# Designing a minibinder against a Streptomyces YncE family protein

A phenylalanine set among glycines stands out near the N terminus of the target, a YncE family protein (possibly one domain of it) from an unclassified Streptomyces. Nothing here is measured: structures and effects on binding are all computed predictions.

Target sequence: MGGFGTLLYVTNQGSDSVSVISTITNAVIATIPVGNTPKGVAVGGLGTRLYVVNADSDTMSVINTDTYAVLRTVPVGANPGGMAVSPDGKSVYVTSQNDDTVTAIGT

Starting binder, 92 residues: QTLAELRAKYGNLITIAIPAEELDGISVALQIFYKEAEDVTVDVEVEEDEDGKVTITAHIKVGDDTFTLVVTEDEITLYVNGKEVVKLKLPH

Computed backbone of the complex, before any changes:
Amino acid sequence: MGGFGTLLYVTNQGSDSVSVISTITNAVIATIPVGNTPKGVAVGGLGTRLYVVNADSDTMSVINTDTYAVLRTVPVGANPGGMAVSPDGKSVYVTSQNDDTVTAIGT
Amino acid sequence: QTLAELRAKYGNLITIAIPAEELDGISVALQIFYKEAEDVTVDVEVEEDEDGKVTITAHIKVGDDTFTLVVTEDEITLYVNGKEVVKLKLPH
């Protein structure tokens, strides 16, 4: 065991979920149901929040990284695809191609 | 293996997100927890083969430790200090 720990988050479009993988055990430790067709995943809130863009629901799921509970589902613009987290972890930006919008969500 | 347990144990957090725009429908985020503040470098390569298949490789160095995340449409592989620790096959 080195002086570090790692977690990997992977979107699963076919099951509308996000898998959480422990790199210590090489095992899925949680599967989090989200909206339809998750296309983007990012960590914000200084590691306390997981954000998942659900392309076919036009929403973003906000997830507690300690409990893996979906805290809320936030509407975004149509056909969302891109997402980014501000360097301070306080904002999530979602680009939506169909509306030519950028949605900013506070964490 | 919760985030709270990792935070309590390590204290420092580095997060890296690989956006899906280069690989349709696949997005990956990696969190790395460290006990001490360390020098961090990140280098991301995007390659496309003759068939149009894209490979995204993120090379992350934190202090003396290396993390290499390789993402393709078919699989995700994570190497830590040169050793494969995760290989996840992706559905088509």
């Amino acid at each position: 065991m080195g002086g570090f720990g790692t977690l990997l988050y992977v979107t699963n479009q076919g099951s509308d979920s996000v898998s959480v993988i422990s790199t210590i055990t090489n095992a899925v430790i949680a599967t989090i149901p989200v909206g339809n067709t998750p296309k983007g995943v990012a960590v914000g809130g200084l590691g306390t929040r997981l954000y998942v863009v659900n392309a076919d629901s036009d929403t973003m799921s906000v997830i507690n990284t300690d409990t893996y509970a979906v805290l809320r589902t936030v509407p975004v613009g149509a056909n969302p695809g891109g997402m980014a987290v501000s360097p301070d972890g306080k904002s999530v930006y979602v680009t939506s191609q169909n509306d030519d919008t950028v949605t900013a969500i506070g964490t | 293996q919760t985030l709270a347990e990792l935070r309590a144990k390590y204290g420092n957090l580095i997060t890296i997100a690989i956006p899906a725009e280069e690989l349709d429908g696949i997005s990956v985020a990696l969190q790395i927890f460290y006990k001490e503040a360390e020098d961090v470098t990140v280098d991301v390569e995007v390659e496309e083969d003759e068939d149009g298949k894209v490979t995204i490789t993120a090379h992350i160095k934190v202090g003396d430790d290396t993390f290499t995340l390789v993402v393709t449409e078919d699989e995700i592989t994570l190497y830590v200090n040169g050793k494969e620790v995760v290989k996840l096959k992706l559905p088509h």

The binder's strand 2 pairs with the target strand running from G5 to T11. Its first helix lies alongside, and its later strands reach that phenylalanine, target F4. Each design changes the baseline, the best binder so far. Residues belong to the binder unless marked as the target's.

## 1. What do G25F, Q31L and V85N do?

They are predicted to be tolerated, and the baseline stays. In strand 2, L31 loses glutamine's hydrogen bond to target Y9 but keeps the backbone pairing and packing, so that bond seems dispensable. Loop residue F25 gives up a backbone bond to target Q13, and N85 remains peripheral.

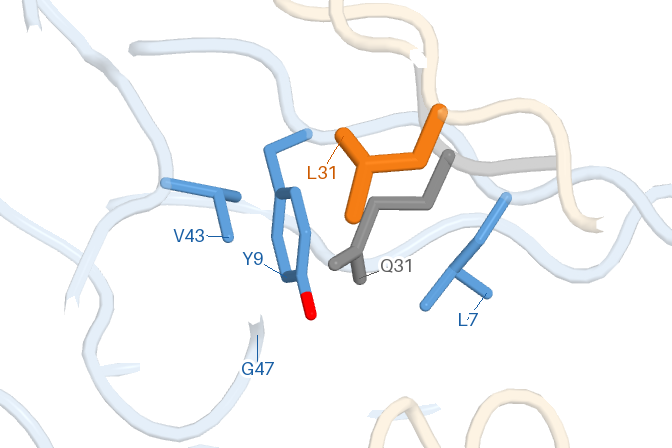
Q31L beside target L7, Y9 and V43, with the old side chain gray, the new one orange and target residues blue. In every panel, a dashed line is a polar contact in that particular model; a bond that most other predictions lack is treated as absent in the text.

## 2. How does L3I fare?

Binding is predicted to be about the same, so leucine stays. This helix residue trades contact with target T65 for target L7, plausibly an even exchange between similar hydrophobic side chains.

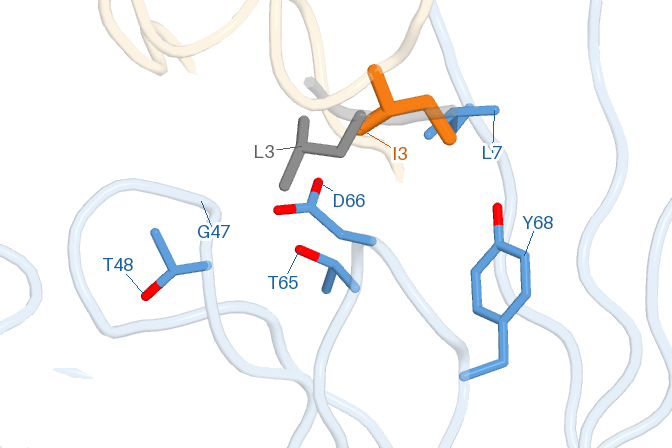
L3I with target L7, T65 and D66.

## 3. What follows from R7L, Y10N and V86A?

The set is predicted to be tolerated and is not kept. In the helix, L7 loses contact with target G47 and T48, and N10 leaves the target's F4 loop for target L46. The smaller A86 touches target T23 but no longer target I21. A new backbone bond from K87 to target N26 may compensate.

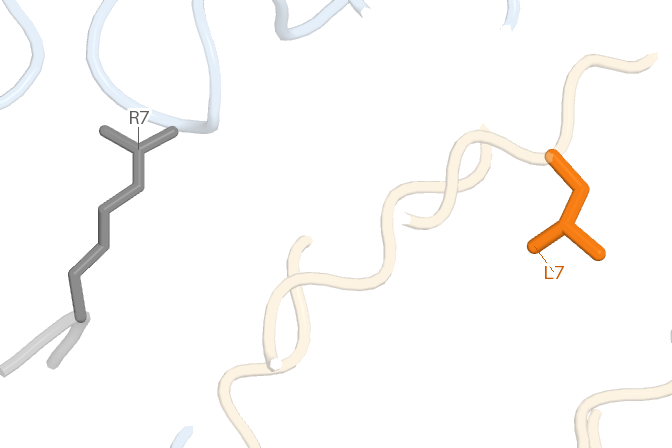
R7L, with the old binder laid onto the new pose and no target residue near enough to draw.

## 4. What about K9E, A20S, F33Y and D65N?

Predicted binding holds level, and the baseline stands. Y33 still pairs with target G5, though it loses target L7. The S20 hydroxyl bonds to the backbone of target K39, N65 remains against target F4, and E9 makes no lasting contact.

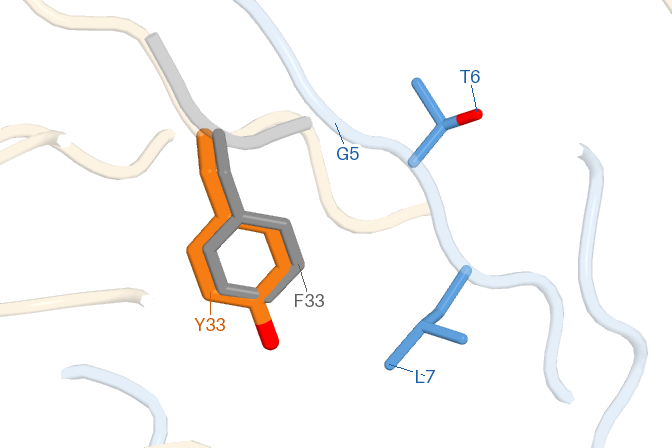
F33Y with target G5, T6 and L7.

## 5. Does I26L make a difference?

It is predicted to be neutral and is dropped. Both isomers only graze the target from the loop before strand 2, which may explain why branching matters little.

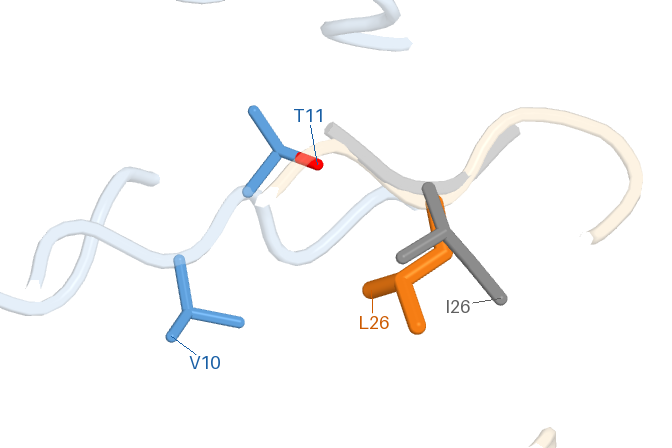
I26L with target V10 and T11.

## 6. What does S27G do?

This change is predicted to improve binding and sets a new baseline. At the start of strand 2, serine touches target G40 and hydrogen-bonds to the backbone of target V41. Glycine gives up both, keeps the pairing with target T11 and adds a backbone bond to target K39. Having no side chain probably lets the backbones fit together more closely.

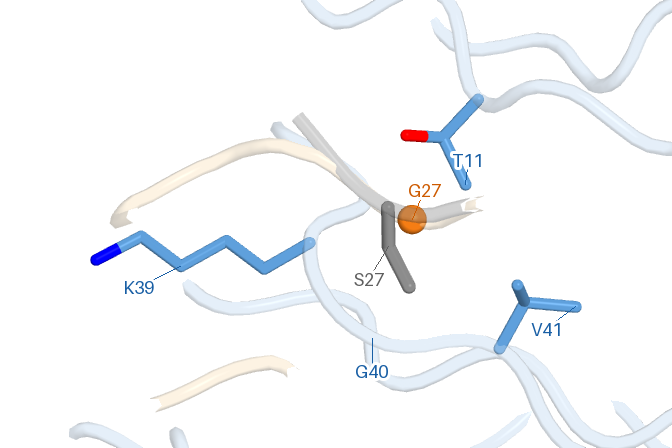
S27G with target T11, K39, G40 and V41.

## 7. How do A4L, F33H and N81L fare?

All together are predicted to be tolerated, and none is carried forward. L4 loses a backbone bond to target D66, and H33 pairs with target G5 without phenylalanine's packing. L81 adds hydrophobic contact with target F4, perhaps offsetting those losses.

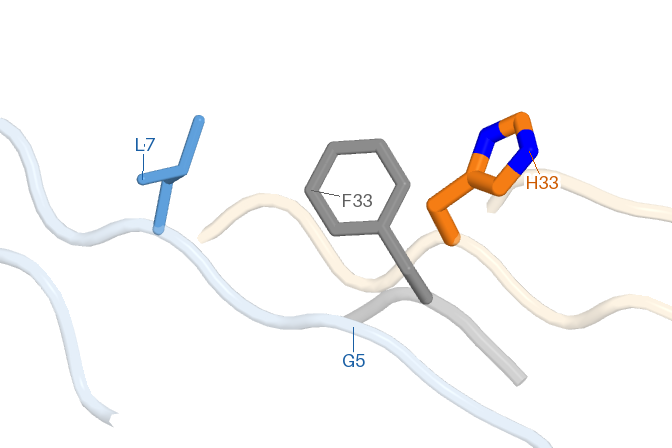
F33H with target G5 and L7.

## 8. What happens with A4S, R7A, G27Q and A29G?

They are predicted to be severely damaging and are discarded. No reliable complex emerges, so only the old contacts offer clues. Glutamine may crowd the backbone fit at 27, while glycine at 29 removes a methyl from against target Y9 and could loosen the strand. The helix changes might also disturb bonds to target D66 and L46.

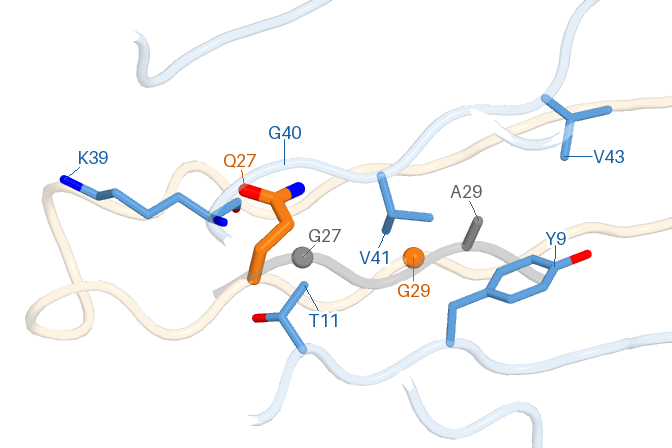
G27Q and A29G with target Y9, T11, K39 and V41.

## 9. What do L3A, G25S and Y34N bring?

No real shift in binding is predicted, and the baseline stays. A3 retains target T65 but loses target G47 and T48, while R7 gains a salt bridge to target D66. S25 preserves the backbone bond to target Q13, and N34 touches target F4.

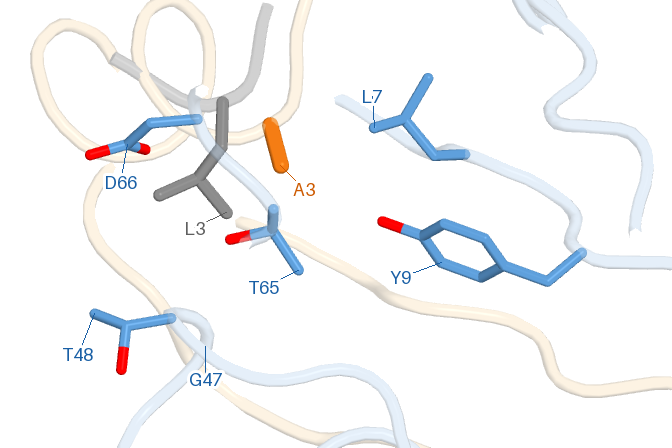
L3A with target G47, T48 and T65.

## 10. Does P91D matter?

It is predicted to be tolerated and is not adopted. Near the C terminus, neither proline nor aspartate makes lasting contact with the target in this design.

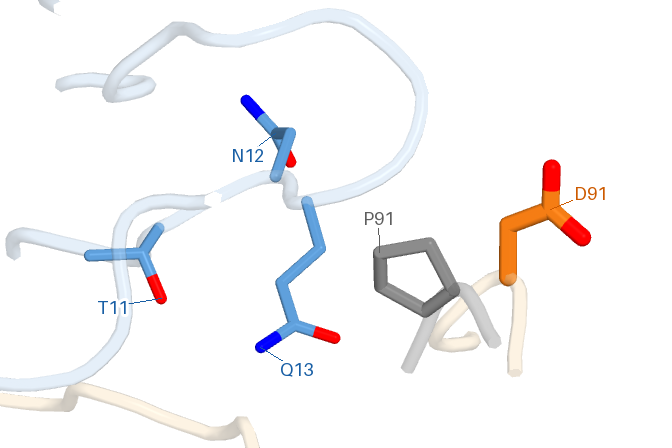
P91D with target T11, N12 and Q13.

## 11. How does V80I compare?

Predicted binding is essentially unchanged, so valine remains. Both side chains rest against target F4 from strand 6, and the extra carbon apparently adds little.

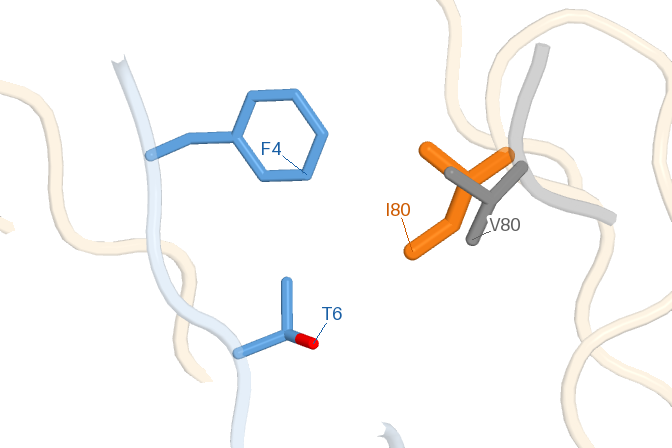
V80I with target F4 and T6.

## 12. What comes of Y10E, I26V, Q31N and I32E?

The combination is predicted to impair binding drastically and is rejected, with no trustworthy structure to inspect. Glutamates replace the ring against the target's F4 loop and the hydrophobic side chain against target T6, where burying charge would be costly. The shorter N31 may miss target Y9, while position 26 has little contact to lose. No single culprit can be named.

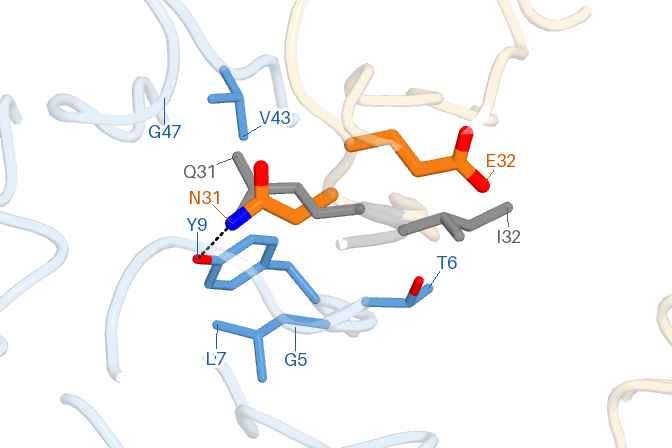
Q31N and I32E with target T6, L7 and Y9.

## 13. What about R7Y, Y34R and V80R?

These are predicted to diminish binding, so the baseline stands. Y7 loses arginine's bond to the backbone of target L46. R80 gains one to target G2, but both new arginines lie near target F4, and I32 and F67 lose target T6. Bulky, charged groups may suit this nonpolar patch poorly.

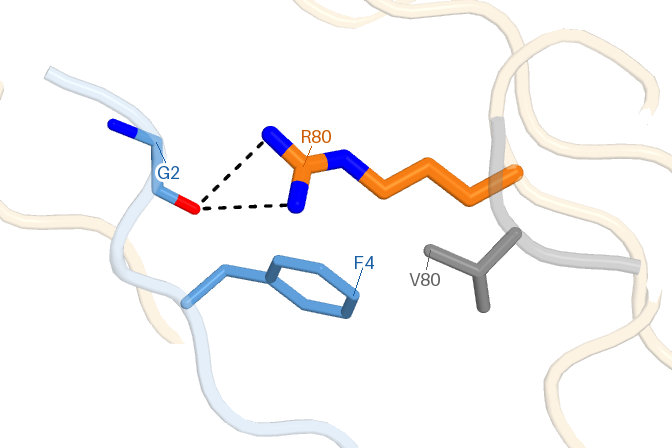
V80R with target G2 and F4.

## 14. How do Y10N, G27S, I32A and V54L fare?

They are predicted to impair binding and are dropped. The binder shifts position: S27 loses the bond to target K39, N10 leaves the target's F4 loop and A32 hardly reaches target T6. L54 stays off the interface. Since design 3 tolerates Y10N and design 6 favors glycine, restoring serine is a likely contributor.

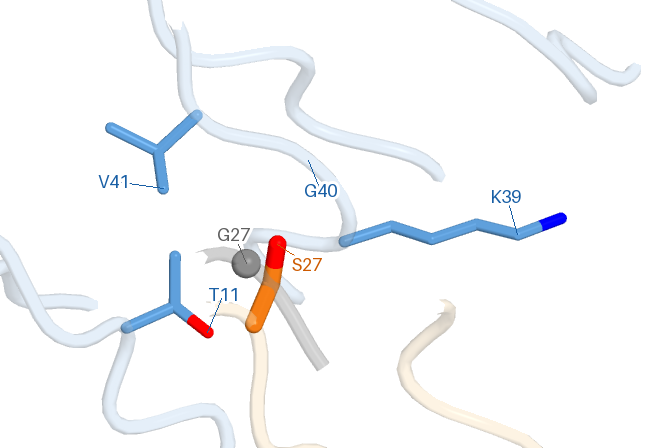
G27S with target T11, K39 and G40.

## 15. What do L3N, T15S and L88V do?

Together they are predicted to boost binding and become the baseline. The N3 amide hydrogen-bonds to target Y9 and T65, which leucine's side chain cannot do, and R7 forms a salt bridge with target D66. S15 eases away from target V43, and V88 moves from target V10 to target I21. The polar bonds may explain the gain, though no change is isolated.

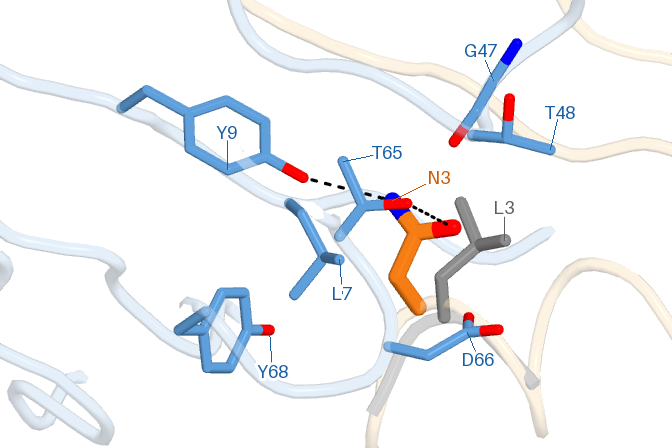
L3N with target L7, Y9 and T65.

## 16. What follows from Y10F, E21Q and A29V?

The trio is predicted to be tolerated and is not kept. F10 still covers the target's F4 loop, suggesting the hydroxyl is optional. V29 extends to target V43 as Q31 loses it, and Q21 gives up only a marginal contact.

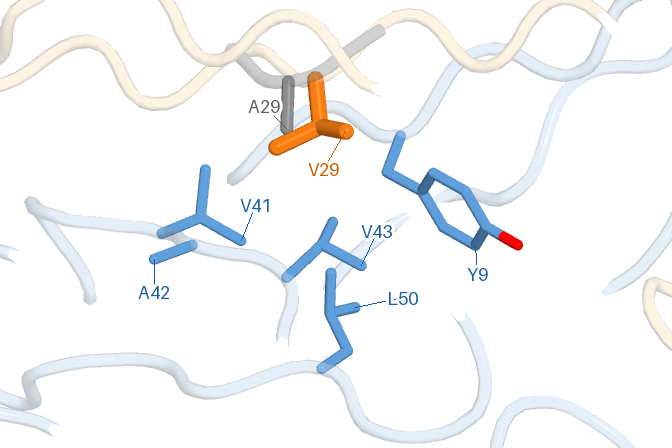
A29V with target Y9, V41 and V43.

## 17. How do L13M, L30I, I76L and P91D fare?

This design is predicted to be advantageous and is carried forward. M13 settles against target L46, I30 keeps target L8, and L76 draws back from target V10. D91 now bonds to the backbone of target Q13 and G14. Because P91D alone is neutral in design 10, any benefit from it probably depends on other changes.

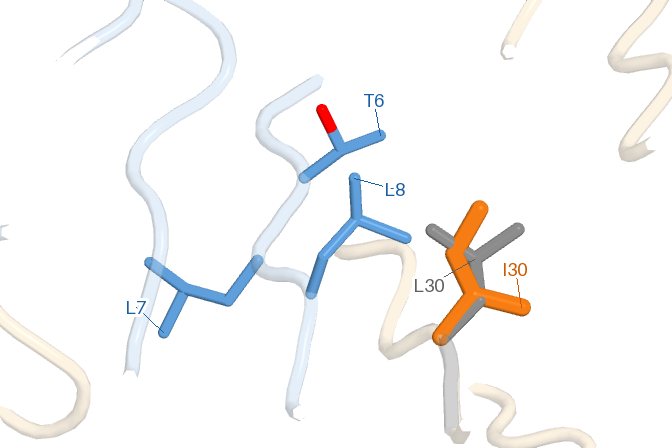
L30I with target T6, L7 and L8.

## 18. What do G25S, V44R and L90A bring?

They are predicted to improve binding and are kept, although their own contacts do not explain why: S25 only brushes target Q13, and R44 and A90 have no steady partner. The loop may resettle, since D24 takes over the backbone bond to target Q13 and I26 meets target V10. G27 loses its bond to target K39, so that bond appears inessential.

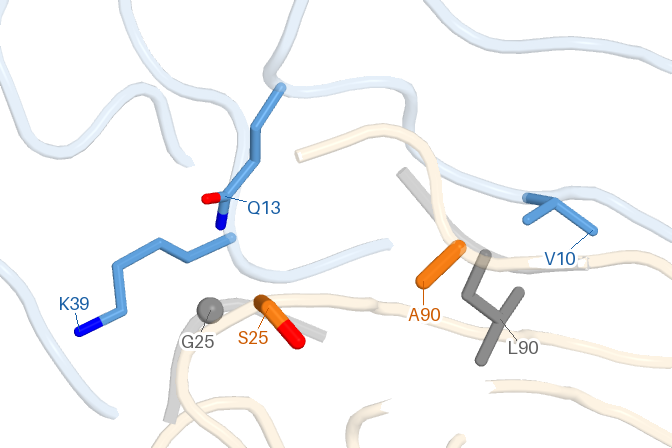
G25S and L90A with target V10, Q13 and K39.

## What the predictions favor

Design 18 is the best overall, with a confidently modelled interface and far better predicted binding than the start.

Final binder: QTNAELRAKYGNMISIAIPAEELDSIGVAIQIFYKEAEDVTVDREVEEDEDGKVTITAHIKVGDDTFTLVVTEDELTLYVNGKEVVKVKADH

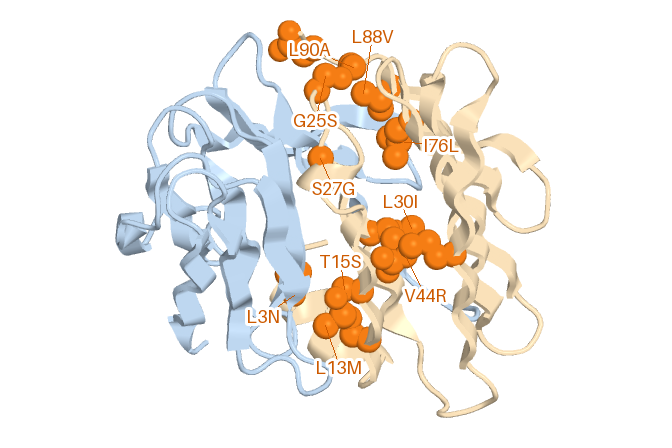
The final complex, with the target pale blue, the binder pale orange and side chains that differ from the start as orange spheres.

The predictions favor backbone pairing of positions 27, 29, 31 and 33 with target T11, Y9, L7 and G5. Glycine at 27 is the only individually demonstrated gain. Position 29 suits alanine or valine, 30 and 32 suit hydrophobic side chains, and 31 and 33 allow some variety.

Around that strand, Y10, F67 and V80 cover target F4, while L78 and V86 meet target L8 and T23. Polar groups suit the edges: N3 at target Y9, R7 at target D66, D24 at target K39 and D91 at the target's Q13 loop.

The changes to avoid are a side chain at 27, glycine at 29, charge or lost bulk at 32, and glutamate at 10 or arginine at 80 beside target F4. Apart from serine at 27, these warnings rest only on combined changes and remain inferences.